Client: My target is a Streptomyces deazaflavin-dependent oxidoreductase of the nitroreductase family: MTDSGFDPQDNAPFNERVISEFRANKGRVNRAWLDKDLVLITTTGAKSGKPRVNPLVYVADGDRVVVAASNSGLARHPAWYFNVRANPELTVERGEETYRAVASELTGPERDTWYARLTEADPAFTTYETRTTRRIPVFRLVRTTGA

My starting design is a 94-residue minibinder: VKKFSLIDVQSYFVDNPDFEDYEDDDYDDDGYYSIDKDEMPEGANLILAGSFVDKDGEDLTLSLYFEDVKSYKDFLDAFDIFQDFFDKVLKALQ

In silico complex, binder last:
């Protein structure tokens, strides 16, 4: 699928406000349009080496966090997908907690099970799935021992 | 109570044929396109759009049109206005 019709214009200002509110409000964003369970992930830029922060909807797997590289259903993976492929170590902010974790991609039926859990938590994930033929990757973020 | 969940936010410049929404060599090494604060198009018009869905699959799109965005600060201010507008509209629907 050629994806020249979507506007990848820098939404960093939007995300920066979300990140700022998340951090100022104990991991909550008090907005009617974003009343969702969120984490922040900080990945290492695959080429730059710079830290890159992304707010993501998640579902809990006990103490672990499950997220999808949905990129709003665009045909391209989000930048953080490539970052975790290059370096799976990342920082997770969840509530008031900050910790190091390793991203592990889920595959096969396990991936499908957890994507379904995301759609149950947030109907936007159903929309993302209908927008693209790309198989949206799903990751489990597991706290590192000794972190 | 009707509760809309954000699907995405899109931003794009309009009425500026010299400004591309997307080019292959505009990705940085982290895979996203960014606007250099010193490269804002002269007098560019900006549309910010948010798409939302509720649990029943009903959708809603809210858009704001900003004329003559001349600076990176105007671009940042547009996002602040946009996010506050969304909050007000969606609260009124709940």

How does it sit?

Consultant: Its second helix lies against the target's Pro13, Phe14 and Trp33. Its first strand reaches target Thr127 and Tyr128, and an acidic loop meets target Ser48 and Arg52. All structures and binding effects here are a prediction model's presumably sensible guesses, not measurements.

Client: The first step makes Val9Gln, Phe13Glu and Asp84Tyr in the binder. Val9 touches target Asn11 and Phe14, Asp84 pairs with target Arg31, and Phe13 has no steady partner.

Consultant: Predicted binding is greatly reduced, with no reliable placement. Losing a hydrophobic contact and a salt bridge may both matter.

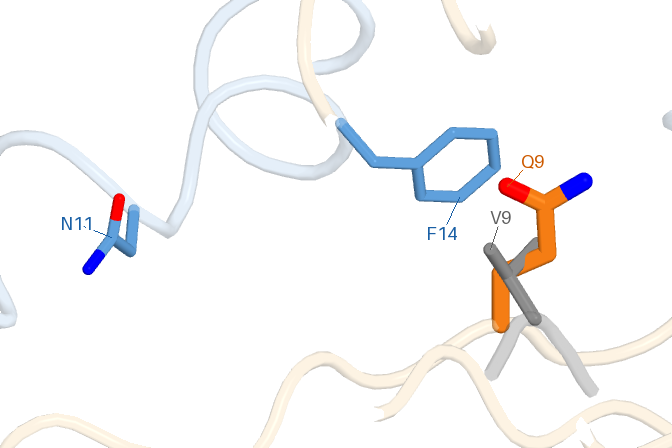
Val9Gln beside target Asn11 and Phe14, with the old side chain gray, the new orange and the target blue. The close-ups each come from a single predicted structure, whose polar contacts are dashed; the text goes by what most predictions agree on, which may be fewer bonds.

Client: What about Ile7Leu, Gln83Leu and Leu90Ile? On the target, Ile7 touches Thr127 and Tyr128, Gln83 touches Phe14, Arg17 and Trp33, and Leu90 touches Trp33.

Consultant: This comes out far ahead in the prediction and becomes the working design. Leu7 adds target Ala124, Ile90 meets target Ala32, and binder Tyr32 gains a hydrogen bond to target Asn54. Leu83 keeps the same neighbors and plausibly suits their aromatic rings better, though no substitution can be credited alone.

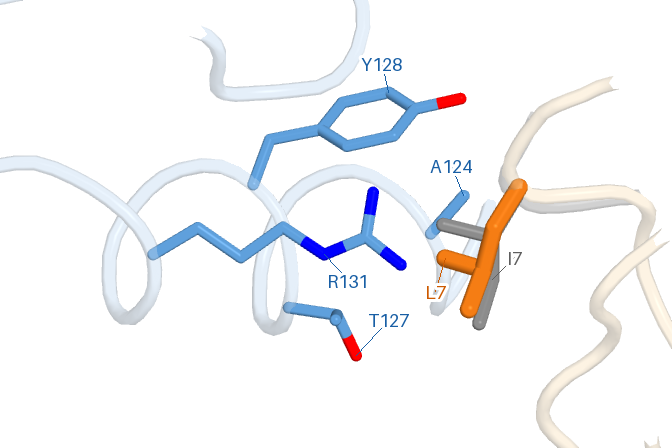
Ile7Leu beside target Ala124, Thr127, Tyr128 and Arg131.

Client: And Leu6Phe, Tyr22Phe and Phe79Asn? Leu6 and Phe79 both rest against target Phe14, while Tyr22 lacks a lasting contact.

Consultant: The predicted effect is strongly negative, leaving the pose uncertain. Phenylalanine may crowd position 6, while asparagine gives up hydrophobic surface.

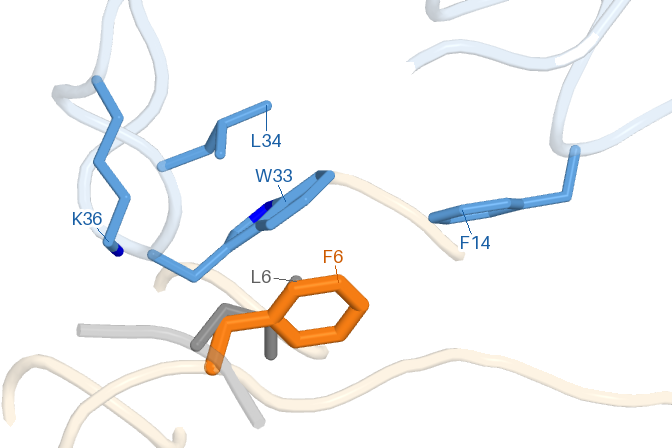
Leu6Phe among target Phe14, Trp33, Leu34 and Lys36.

Client: Next are Leu7Val, Phe13Gln and Asn16Asp. Only Leu7 steadily touches the target, at Ala124, Thr127 and Tyr128.

Consultant: The variant is much less likely to bind, by the model, and has no dependable pose. Valine may be too short for that patch.

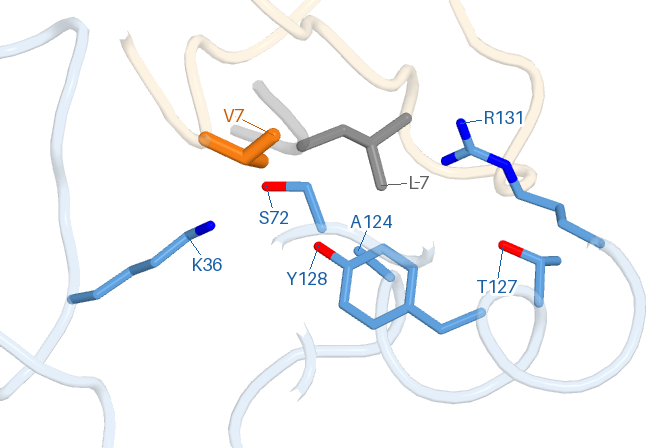
Leu7Val near target Ala124, Thr127 and Tyr128.

Client: What of Tyr12Arg, Phe19Leu and Lys91Phe? Tyr12 grazes target Met1, Lys91 touches target Ala32, and Phe19 has no regular partner.

Consultant: They are expected to hurt badly. No clear placement emerges, and those sparse contacts don't explain why.

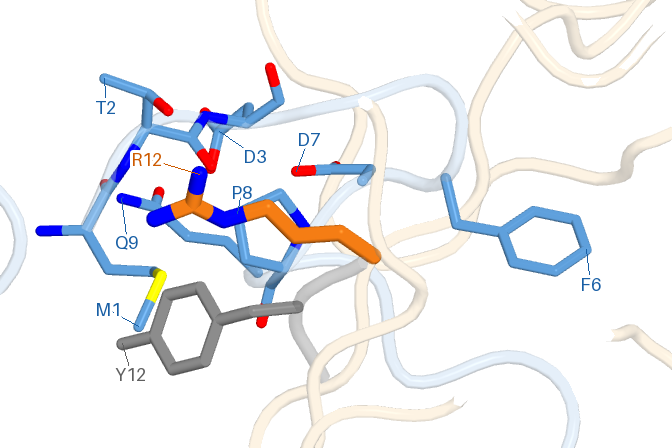
Tyr12Arg overlaid on the earlier pose, near target Met1, Phe6 and Pro8.

Client: Then Pro41Phe, Val53Glu and Lys91Leu? Val53 sits against target Pro123 and Lys91 against target Ala32; Pro41 makes no steady contact.

Consultant: Predicted binding is sharply reduced. Leu91 keeps its partner, and Glu53 hydrogen-bonds to target Thr127, perhaps a poor exchange for nonpolar packing against proline.

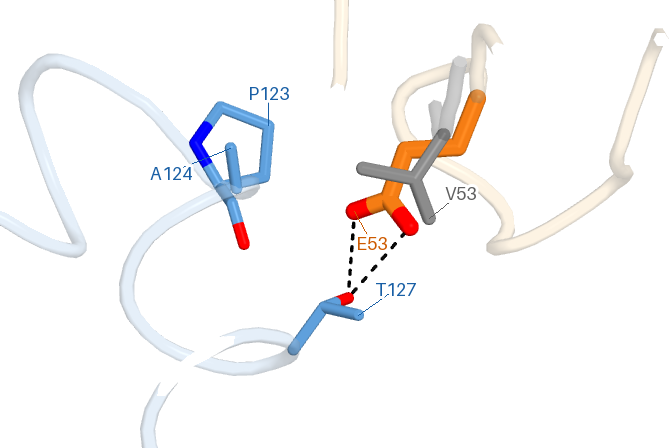
Val53Glu beside target Pro123, Ala124 and Thr127.

Client: Consider Tyr32Phe, Val53Thr and Leu76Phe. Tyr32 hydrogen-bonds to target Asn54 and Asn83; the others touch target Pro123 and Pro13, respectively.

Consultant: That falls far behind in the prediction. Phe76 gains contacts, but the binder shifts, Thr53 disengages and binder Asp30 loses backbone partners. Removing tyrosine's hydroxyl may unmoor the loop.

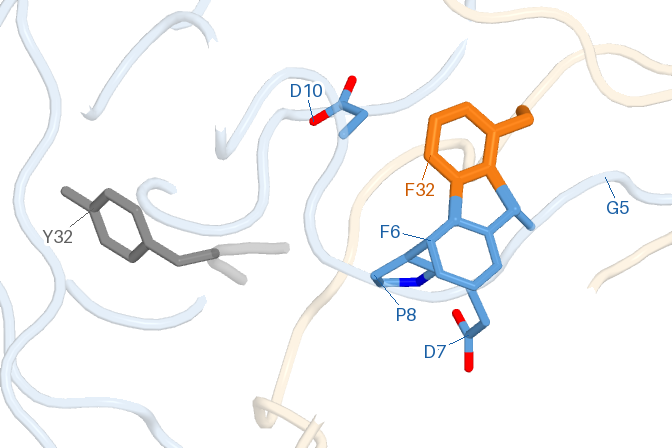
Tyr32Phe near target Phe6, Pro8 and Asp10, with the old binder overlaid on the new pose.

Client: How about Asn16Gln, Val53Glu and Phe79Glu? Asn16 has no steady partner, Val53 meets target Pro123, and Phe79 covers target Pro13 and Phe14.

Consultant: The predicted effect is large and negative. In a shifted pose, Glu53 again bonds to target Thr127, and Glu79 retains only Phe14. Charges probably suit these nonpolar patches poorly.

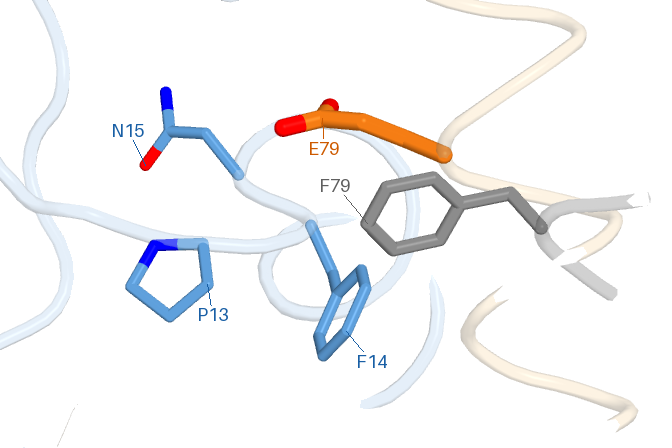
Phe79Glu beside target Pro13, Phe14 and Asn15.

Client: And Ser51Glu, Asp59Glu and Phe86Met? Ser51 brushes target Arg131, Asp59 holds nothing steadily, and Phe86 touches target Trp33.

Consultant: Predicted binding is improved, so all three join the working design. Both glutamates form salt bridges with Arg131, presumably through longer reach, while binder Asp8 switches from it to target Ser72. Met86 stays against Trp33. Their separate contributions are unknown.

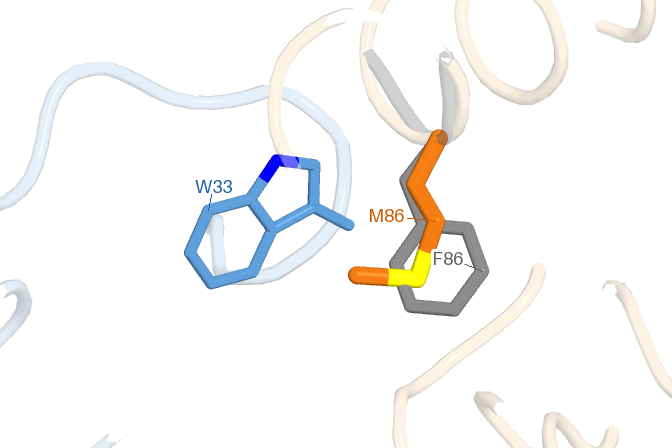
Phe86Met beside target Trp33.

Client: The next step has Asp24Glu, Asp30Asn and Asp74Glu. Only Asp30 engages the target, notably through hydrogen bonds to Lys47 and Ser48 and a salt bridge with Arg52.

Consultant: By the model, binding becomes far less likely, with no trustworthy pose. The other two substitutions preserve charge, so neutralizing Asp30 is the main suspect.

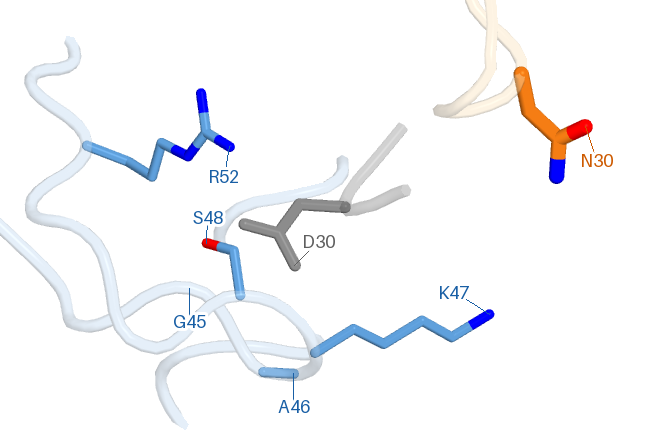
Asp30Asn overlaid on the earlier pose, near target Lys47, Ser48 and Arg52.

Client: What about Gln10His, Tyr32Phe and Phe52Arg? Gln10 skims target Asn11, Tyr32 bonds to target Asn54 and Asn83, and Phe52 leans on target Trp33.

Consultant: These are expected to hurt greatly. Arg52 still touches Trp33 and bonds to its backbone, but the pose moves and Phe32 loses hold, again suggesting that the hydroxyl matters.

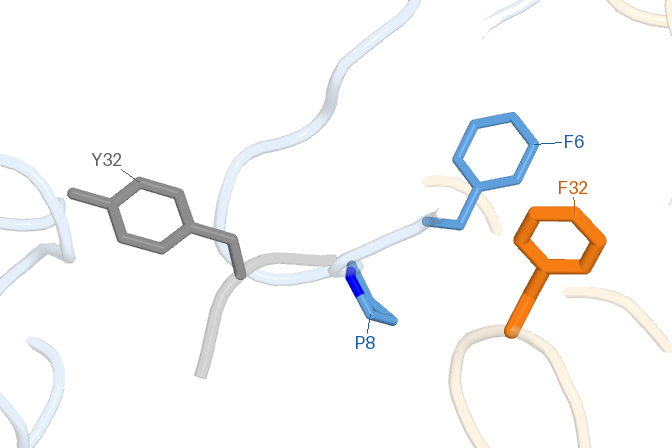
Tyr32Phe near target Phe6 and Pro8, with the old binder overlaid on the new pose.

Client: And Leu7Tyr, Gln10Val and Asp54Leu? Leu7 occupies its patch around target Tyr128; the others graze target Asn11 and Pro123, respectively.

Consultant: The prediction puts this far behind. Tyr7 adds target Arg131, but both light contacts vanish and binder Asp30 loses hydrogen bonds as the pose shifts. The larger ring may displace the binder.

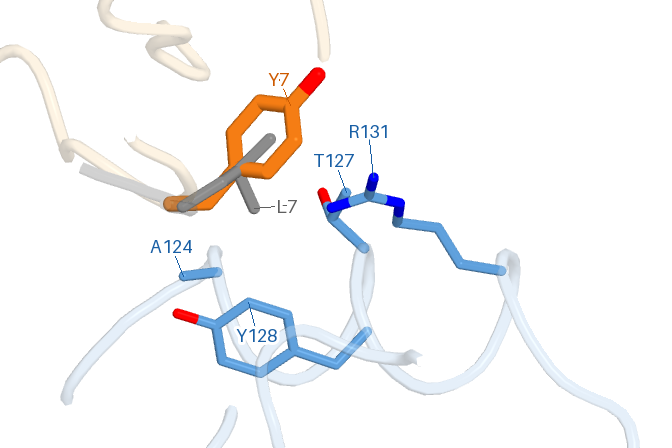
Leu7Tyr among target Ala124, Thr127, Tyr128 and Arg131.

Client: Then Gln10Thr, Phe52Ala and Lys91Glu? Their present target neighbors are Asn11 (faintly), Trp33 and Ala32.

Consultant: Predicted binding is reduced. Thr10 finds target Pro8 and Glu91 keeps Ala32, but Ala52 no longer reaches Trp33, which may be the cost.

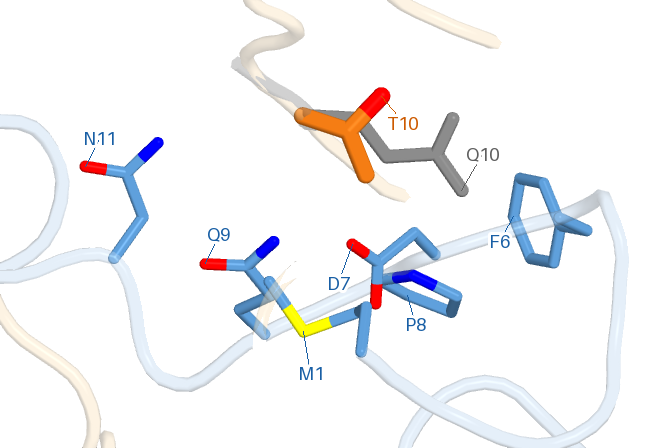
Gln10Thr near target Pro8, Gln9 and Asn11.

Client: How do Glu51Ser, Phe52Arg and Phe75Thr fare? The old residues meet target Arg131, Trp33 and Pro13, respectively.

Consultant: Their predicted effect is strongly negative. The binder shifts, Ser51 and Arg52 lack steady partners, and Thr75 only grazes Pro13. Weakening three contacts together probably explains it.

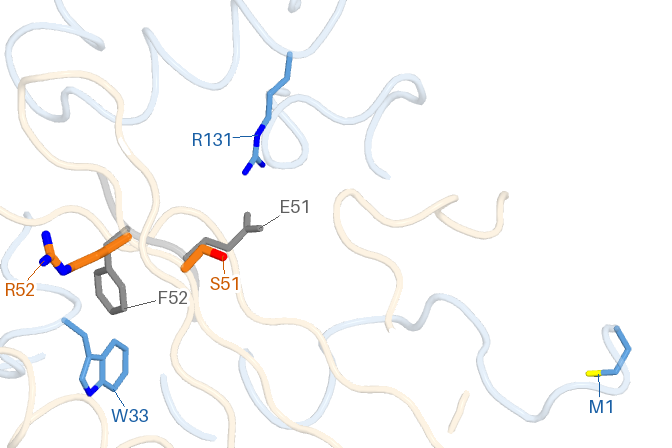
Phe52Arg and Glu51Ser with target Met1, Trp33 and Arg131.

Client: What of Leu7Ile, Asp54Phe and Leu83Glu? On the target, Leu7 touches Ala124, Thr127 and Tyr128, Asp54 skims Pro123, and Leu83 meets Phe14, Arg17 and Trp33.

Consultant: This comes out behind in the prediction. The pose shifts, Ile7 loses Ala124, and Glu83 trades Phe14 for salt bridges with target Arg17 and Arg31. Leucine's packing may be worth more than those charge pairs.

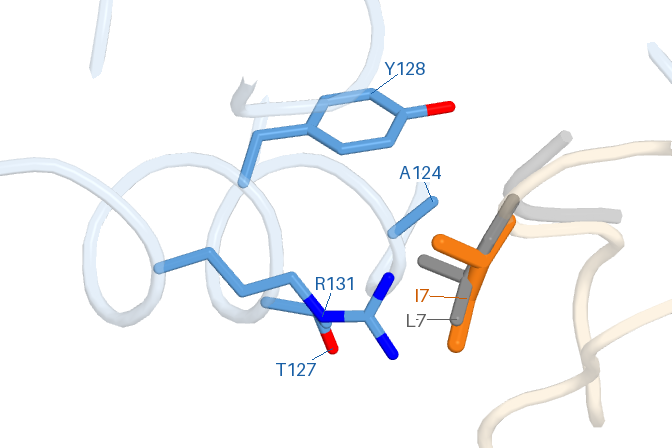
Leu7Ile beside target Ala124, Thr127 and Tyr128.

Client: And Leu6Trp, Asp30Asn and Asp80Leu? Leu6 nestles against target Phe14 and Trp33; the aspartates pair with target Arg52 and Arg17, respectively.

Consultant: Predicted binding is greatly reduced, and placement is uncertain. Crowding by tryptophan and two forfeited salt bridges are plausible causes.

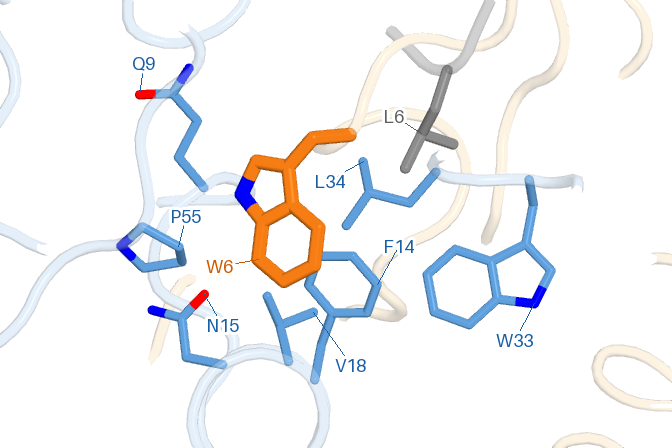
Leu6Trp overlaid on the earlier pose, near target Phe14, Val18 and Trp33.

Client: Which design is best overall?

Consultant: The working design carrying Ile7Leu, Ser51Glu, Asp59Glu, Gln83Leu, Phe86Met and Leu90Ile comes out far ahead of the start, with a confidently predicted interface: VKKFSLLDVQSYFVDNPDFEDYEDDDYDDDGYYSIDKDEMPEGANLILAGEFVDKDGEELTLSLYFEDVKSYKDFLDAFDIFLDFMDKVIKALQ

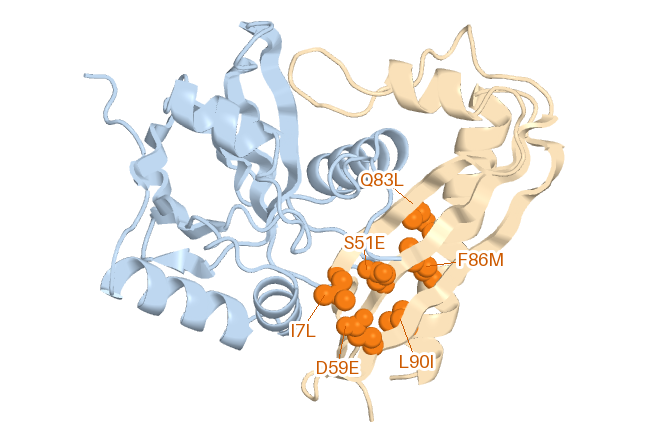
The final complex, with the target pale blue, the binder pale orange and changed side chains as orange spheres.

Client: So what does this target want?

Consultant: The predictions favor hydrophobic cover for target Pro13, Phe14 and Trp33, supplied by binder Leu6, Val9, Phe52, Phe75, Phe79, Leu83 and Met86. Near target Pro123 and Ala124, they favor binder Val53 and Leu7. The preferred polar anchors are binder Asp30 at target Ser48 and Arg52, binder Tyr32 at target Asn54 and Asn83, and binder Glu51 and Glu59 at target Arg131.

They disfavor large rings at binder positions 6 and 7, polar replacements in the hydrophobic patches, and removing Asp30's charge or Tyr32's hydroxyl. Since every step combines substitutions, each single-position preference remains an inference.